The starting design is a 66-residue minibinder that lays two helices against a ribbon-helix-helix domain-containing protein from Vibrio.

Target sequence: MVGKFIFEKSSSTYIKKSRSVRVLGHTTSISLENKYWEILDEISRKENMSRGMIISKIYQEAIDNDVKINNFSSILRTVCVIYLESNQKKSV

Starting binder: QNFKKLSLKEIISTAVTAMKPAEKMMKLIKAALGEDEEEEDEEEEEFLLFSLARPFARKIMEAMNQ

Modelled complex:
């Protein structure tokens, strides 16, 4: 018996968006799940920096530490998680 | 207070620092599984790397709370 119906395209809770972002003078395409883009936007508002500036800062740090940038989305996701864990406690 | 709010600079530094041991762990896992040439789906690789980086990042954050 086939289980009722598996909508394998059930990516609604895990929707990816590719955005072109200007990073250190280059236009780069970055693909991230929507929730991470929302977190980057929150960081942008809190730090009063554009999303591109935040991403550029992360990219520069990776270069400065000889971290491979071909895995840049993983770095961005990790930044987002750390941001949330650092701010999820009551901030008052 | 007992919790520490990290600055953006500290958050970025923590994430980047965690990537190196995470990459090493990913290479060890791939070697153990016998995978080496297949350009595995790039998305799968990045997600695995992200999953490996989180515990290293947490340890770094804990060290900063001292």
């Amino acid at each position: 018996m086939v289980g009722k119906f598996i909508f394998e395209k059930s990516s609604s809770t895990y929707i990816k968006k590719s955005r072109s972002v200007r990073v250190l003078g280059h236009t780069t395409s970055i693909s991230l799940e929507n929730k991470y883009w929302e977190i980057l936007d929150e960081i942008s508002r809190k730090e009063n920096m554009s999303r591109g500036m935040i991403i550029s800062k992360i990219y520069q740090e990776a270069i400065d530490n000889d971290v491979k940038i071909n895995n840049f989305s993983s770095i961005l996701r990790t930044v987002c998680v750390i941001y949330l864990e650092s701010n999820q406690k009551k901030s008052v | 207070q007992n919790f520490k709010k990290l600055s953006l600079k500290e958050i970025i530094s923590t994430a980047v620092t965690a990537m190196k041991p995470a990459e090493k762990m990913m290479k060890l896992i791939k070697a153990a599984l016998g995978e080496d040439e297949e350009e595995e789906d790039e998305e799968e690789e990045e997600f695995l790397l992200f999953s490996l980086a989180r515990p290293f990042a947490r340890k770094i954050m804990e060290a900063m709370n001292q």

Every structure and binding outcome described here is computed rather than measured.

The binder's first helix sets Ile11, Thr14, Ala15 and Met19 against a largely nonpolar stretch of target helix, from Ser74 to Tyr83. Binder Ile12 and Val16 cover another target helix around Glu61. From the binder's second helix, Leu49 and Phe50 close in around target Ser74, while salt bridges join binder Glu43 to target Lys16, binder Glu46 to target Arg77, and binder Arg54 and Arg58 to target Glu85.

The first candidate is F3W, and the model says it leaves the interface about as strong as before. Binder Phe3, in the N-terminal loop, only grazes target Lys89, Lys90 and Ser91, and tryptophan finds no lasting contact. The larger ring apparently has nowhere to settle, so the starting design remains the running best.

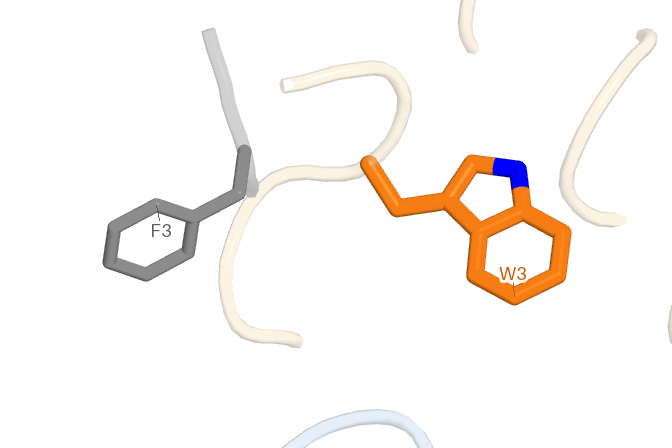
F3W, with the old binder laid onto the new pose, the old side chain gray and the new one orange; target residues, blue in close-ups, are too distant to be drawn here. Only one of the repeated predictions is pictured each time, with dashes for its possible hydrogen bonds; the discussion ignores those that don't recur across predictions.

The K5S/I12N variant is predicted to reduce affinity sharply and has no reliable pose. Binder Lys5 only brushes target Ser86 and Asn87, whereas binder Ile12 rests against target Lys57, Ile58 and Glu61. A polar amide is a poor match for isoleucine and the carbon stems of those charged residues, which makes I12N the likelier cause, although the edits are not separated.

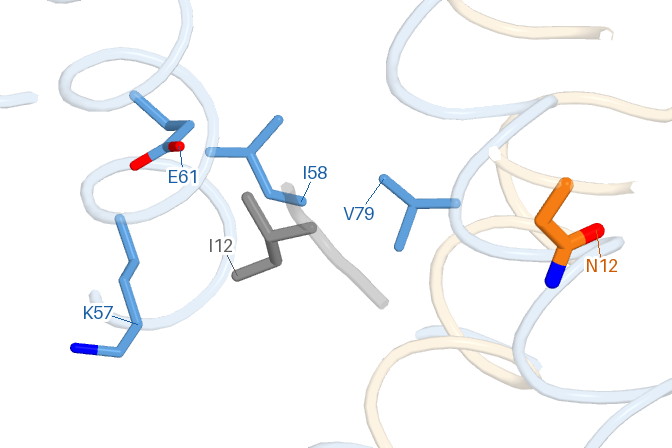
I12N laid onto the earlier pose, with target Lys57, Ile58, Glu61 and Val79.

E45R/E46Q, within the second helix, is predicted to favor binding. Binder position 45 has no steady contact before or after. Binder Gln46 gives up the salt bridge to target Arg77 and keeps its backbone hydrogen bond to target Ser74. It adds hydrogen bonds to the target backbone at Asn70, Ser73 and Ser74 and to the Ser74 side chain, and lies against target Asn71 and Ser73. Binder Lys20 also gains contact with target Asp66.

An amide can donate hydrogen bonds as well as accept them, which plausibly suits this exposed backbone better than a carboxylate does. Neither edit is tested alone, and both are carried forward in the new running best.

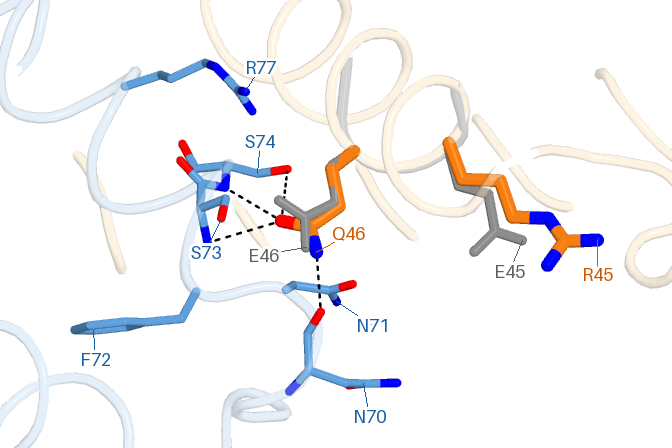
E45R/E46Q, with target Asn70, Asn71, Ser73, Ser74 and Arg77.

If F3Y is engineered into this binder, the target is expected to find it an essentially unchanged partner. Neither ring holds a steady contact from the loop. Elsewhere, binder Lys20 loses touch with target Asp66 and binder Gln46 drops a hydrogen bond to target Ser74, at no evident cost. The edit is not kept.

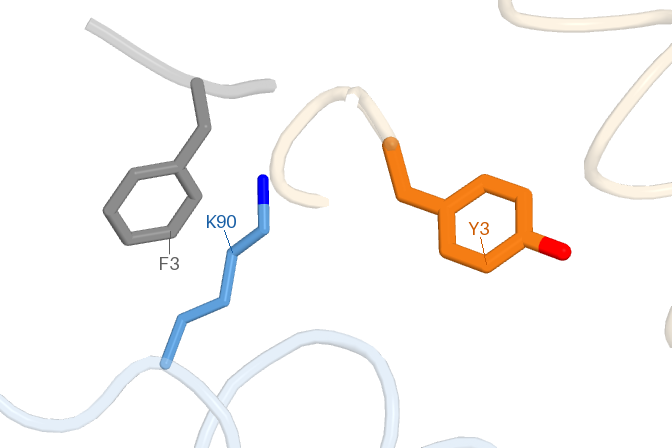
F3Y, with the old binder laid onto the new pose and target Lys90 drawn.

The model says L49S greatly weakens the interface, to the point that the binder cannot be placed with confidence. In the running best, Leu49 lies against target Asn71 and Ser74. Although those neighbors are polar, serine is probably too short to cover them, and it also supports a helix less well. As a lone edit, this ties the loss directly to position 49.

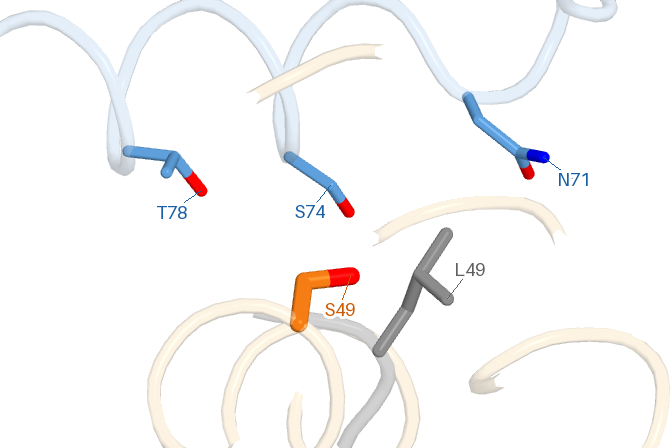
L49S laid onto the earlier pose, with target Asn71, Ser74 and Thr78.

For the modelled complex, L6S/Q46Y is a strongly affinity-reducing change that leaves no dependable pose. Binder Leu6 meets target Ser86 through packing and a backbone hydrogen bond, and binder Gln46 supplies the polar network around target Ser74. Serine shrinks the loop side chain, while a bulky tyrosine is unlikely to reproduce the amide's geometry. Either edit, or both, could be responsible.

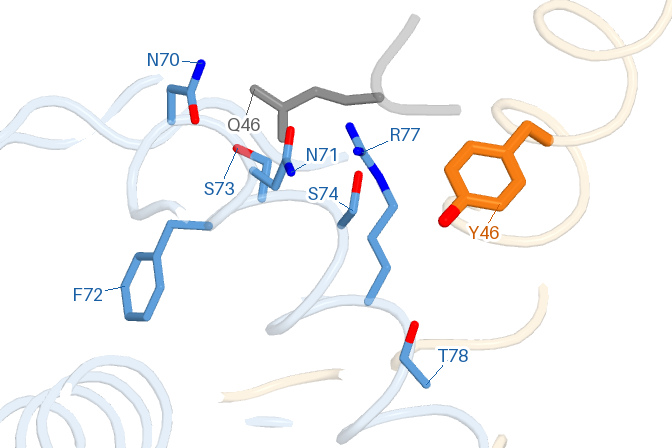
Q46Y laid onto the earlier pose, with target Asn70 through Ser74, Arg77 and Thr78.

F47R, in the second helix, has a roughly neutral influence on predicted binding. Binder Phe47 leans on target Glu33 and Arg77. Arginine forms a salt bridge with the former but brings its positive charge close to the latter, so attraction and repulsion may cancel. The running best keeps phenylalanine.

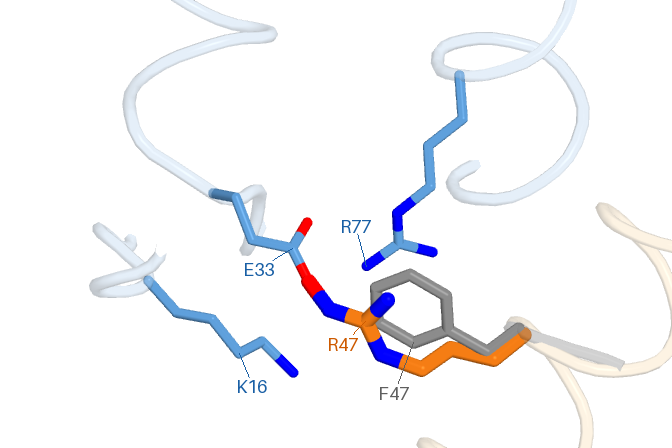
F47R, with target Lys16, Glu33 and Arg77.

With K5L/A15Y built in, the binder is expected to be a far looser partner, and its placement becomes uncertain. Binder Lys5 is peripheral, but Ala15 points from the first helix straight at target Thr78 and Val79. A tyrosine in the space of a methyl group probably forces the helices apart, though a contribution from K5L cannot be excluded.

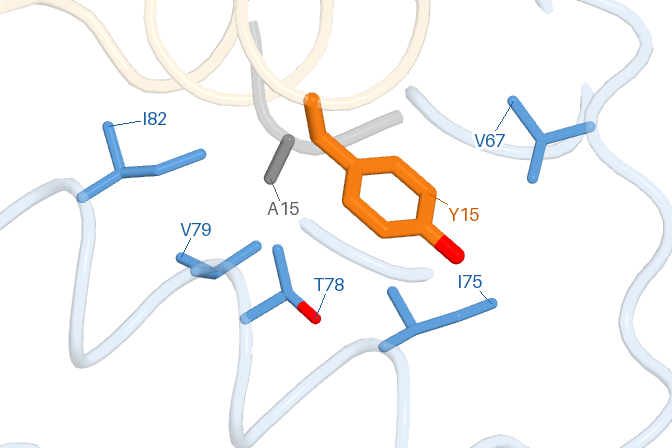
A15Y, with target Val67, Ile75, Thr78, Val79 and Ile82.

For A15V, the model reports an interface of about the same strength. Valine retains alanine's contacts with target Thr78 and Val79 and also reaches Ile75 and Ile82. Binder Lys5 and Leu8 gain contacts, but binder Leu6, Ile11 and Thr14 lose their packing against target Ser86, Val79 and Ile82, respectively. The site seems to accept modest extra bulk by trading one contact for another, and alanine stays.

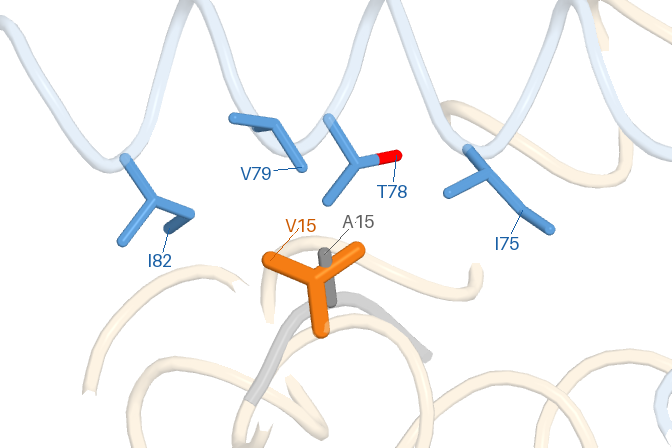
A15V, with target Ile75, Thr78, Val79 and Ile82.

The T14L/M61L candidate is computed to be about affinity-neutral. Binder Thr14 and Met61, one on each helix, both touch target Ile82; afterward Leu14 only skims it and Leu61 has no stable partner. Other packing is redistributed, with binder Ala57 also leaving target Ile82 while binder Leu8 and Ile12 reach target Tyr83 and Val79. Such gains may offset the losses, and neither edit is retained.

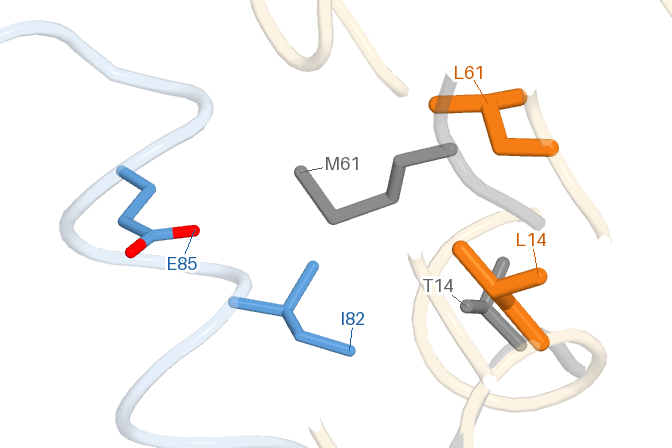
T14L/M61L, with target Ile82 and Glu85.

E43Y/L49Q, along the second helix, strongly disfavors binding in the prediction, which yields no trustworthy pose. The pair removes both the charge that pairs with target Lys16 and the leucine that covers target Asn71 and Ser74. Given L49S, another polar residue at binder position 49 is a reasonable suspect, but the lost salt bridge may matter too.

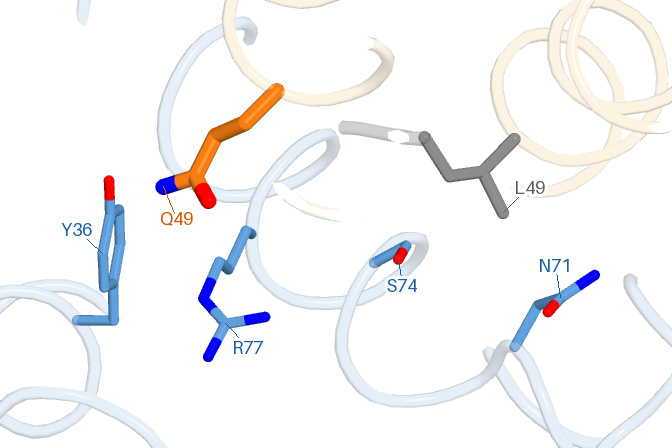
L49Q laid onto the earlier pose, with target Tyr36, Asn71, Ser74 and Arg77.

If K5F/E43D is introduced, the target is predicted to hold the binder about as tightly as before. Binder Phe5 rests on target Lys90, replacing lysine's faint contacts with target Ser86 and Asn87. Binder Asp43 preserves the salt bridge to target Lys16 and packs against it as well. The new contacts apparently add little, and the running best is unchanged.

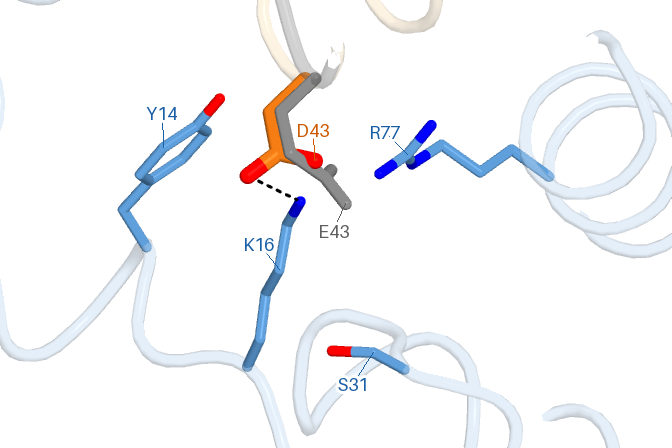
E43D, with target Tyr14, Lys16, Ser31 and Arg77.

According to the model, K20Y leaves the strength of the interface largely intact. In the first helix, binder Lys20 hydrogen-bonds to the backbone of target Asn65 and lies along Asp66 and Val67. Tyrosine loses that packing but keeps the hydrogen bond, suggesting that either donor can serve here. Lysine is retained.

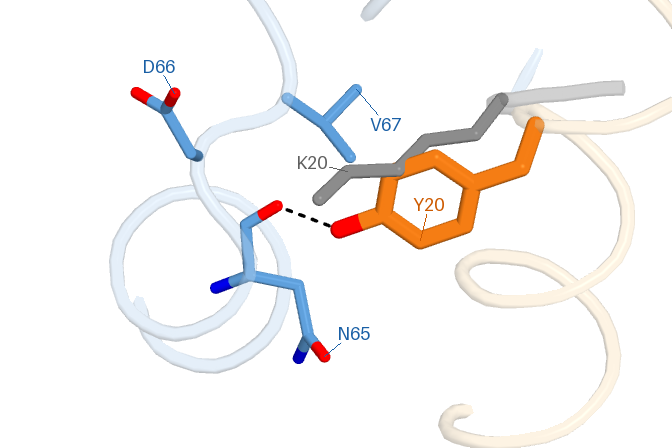
K20Y, with target Asn65, Asp66 and Val67.

On its own, E43D is an essentially affinity-neutral change in the computed complex. The shorter acid again maintains glutamate's salt bridge with target Lys16 and adds packing against it. Side-chain length therefore seems flexible at binder position 43 when the charge is preserved. The edit is not carried forward.

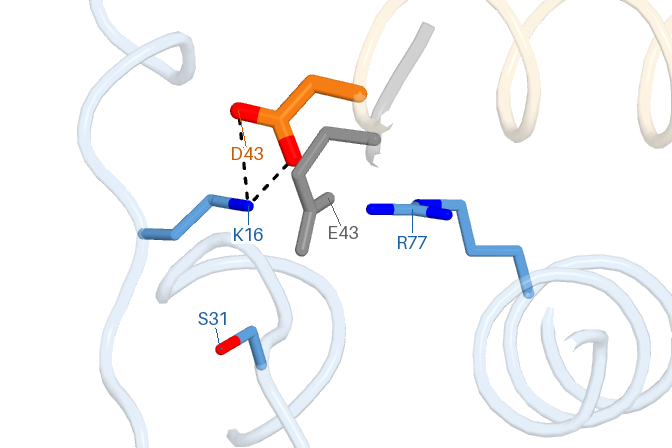
E43D, with target Lys16, Ser31 and Arg77.

Q46E/F47P, within the binding region, is predicted to disfavor binding heavily, and no convincing pose emerges. Glutamate removes the hydrogen-bond donor of the binder's Gln46 side chain, but the starting design docks with that same residue. Suspicion thus falls more on proline, which removes the ring lying on target Glu33 and Arg77 and may distort the binder helix just ahead of Leu49 and Phe50.

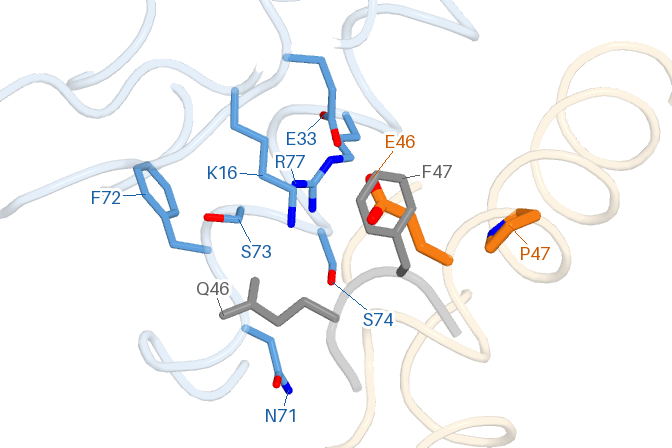
Q46E/F47P laid onto the earlier pose, with target Lys16, Glu33, Asn71, Ser73, Ser74 and Arg77.

If the binder receives I11Y/E43W, the target is expected to find it a much looser partner. Binder Ile11 nestles among target Val79, Ile82 and Tyr83, whereas tyrosine meets target Tyr83 and Ser86. Binder Trp43 loses the salt bridge to target Lys16 and finds no steady replacement. The pose shifts, bringing binder Leu8 to target Met49 and binder Ser13 to target Glu61, while binder Leu6 and Thr14 leave target Ser86 and Ile82. Poorer nonpolar fit and the missing charge may both contribute.

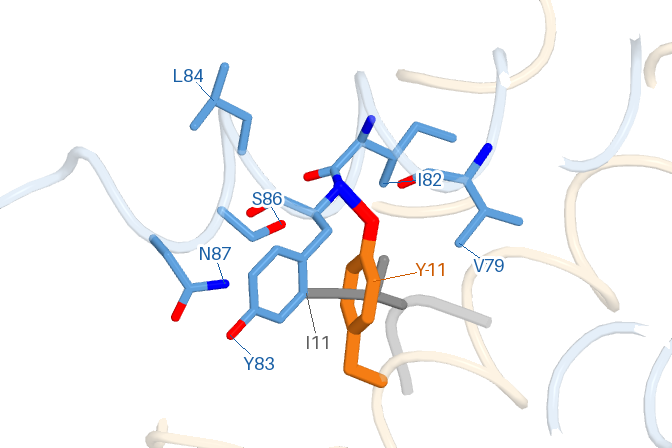
I11Y, with target Val79, Ile82, Tyr83 and Ser86.

The model says K4R strengthens the interface. In the binder's N-terminal loop, Lys4 has no persistent contact and arginine only just reaches target Ser86, while binder Leu6 loses its backbone hydrogen bond to that serine. These contacts do not explain the gain. K4R joins E45R/E46Q in the running best.

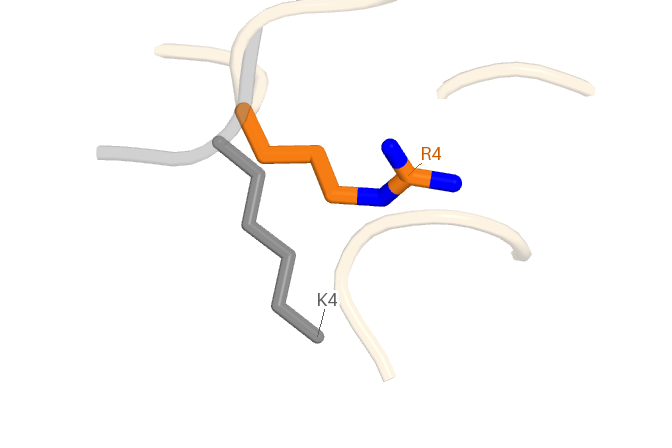
K4R, with no target residue near enough to be drawn.

The I12K/E42R variant is predicted to lower affinity greatly, leaving the binder without a well-defined pose. Binder Glu42 makes only glancing contact with target Asn70, while Lys12 would replace the binder's nonpolar packing on target Lys57, Ile58 and Glu61 with a charge. The parallel with K5S/I12N points to position 12, although neither candidate isolates it. Both edits are dropped.

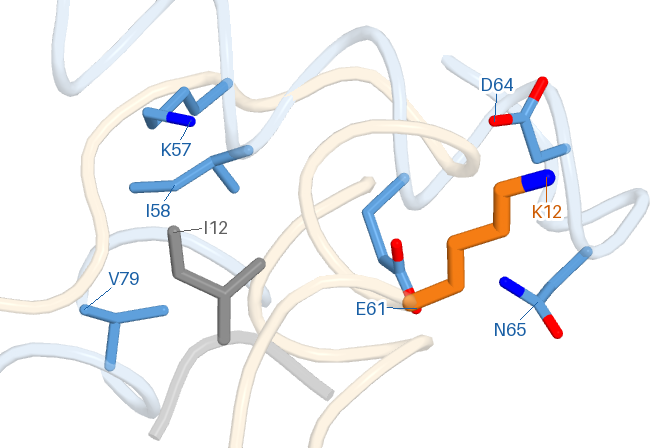
I12K laid onto the earlier pose, with target Lys57, Ile58, Glu61 and Val79.

The best design overall carries K4R/E45R/E46Q: QNFRKLSLKEIISTAVTAMKPAEKMMKLIKAALGEDEEEEDEEERQFLLFSLARPFARKIMEAMNQ

It is predicted to bind better than the starting design, with a confidently modelled interface. Binder Gln46 keeps its network, and binder Arg45, without a steady contact when introduced, now hydrogen-bonds to target Asn71 and the backbone of target Asn70.

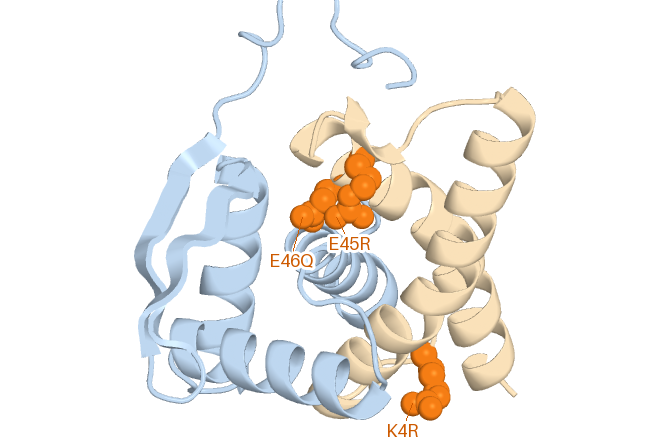
The final complex, with the target pale blue, the binder pale orange and the side chains changed by K4R/E45R/E46Q as orange spheres.

Against this target, the predictions favor a closely fitted nonpolar face bordered by specific polar contacts. On the binder's first helix, that means aliphatic side chains at 11 and 12 and a small residue, alanine or valine, at 15. On the second, it means leucine at 49 and glutamine at 46, paired with arginine at 45, facing the target from Asn70 to Ser74. Binder Val16, Met19 and Phe50 also pack in the interface, though no edit tests them. Either acid at binder position 43 can pair with target Lys16, and arginine is favored at binder position 4 for reasons that remain unclear.

Binder positions 3, 5, 14, 20, 47 and 61 each accept at least one substitution without predicted gain. The clearest thing to avoid is serine in place of Leu49. On the less direct evidence of paired edits, the predictions also disfavor glutamine at 49, polar or charged residues at 12, large aromatic rings at 11, 15, 43 or 46, and proline at 47.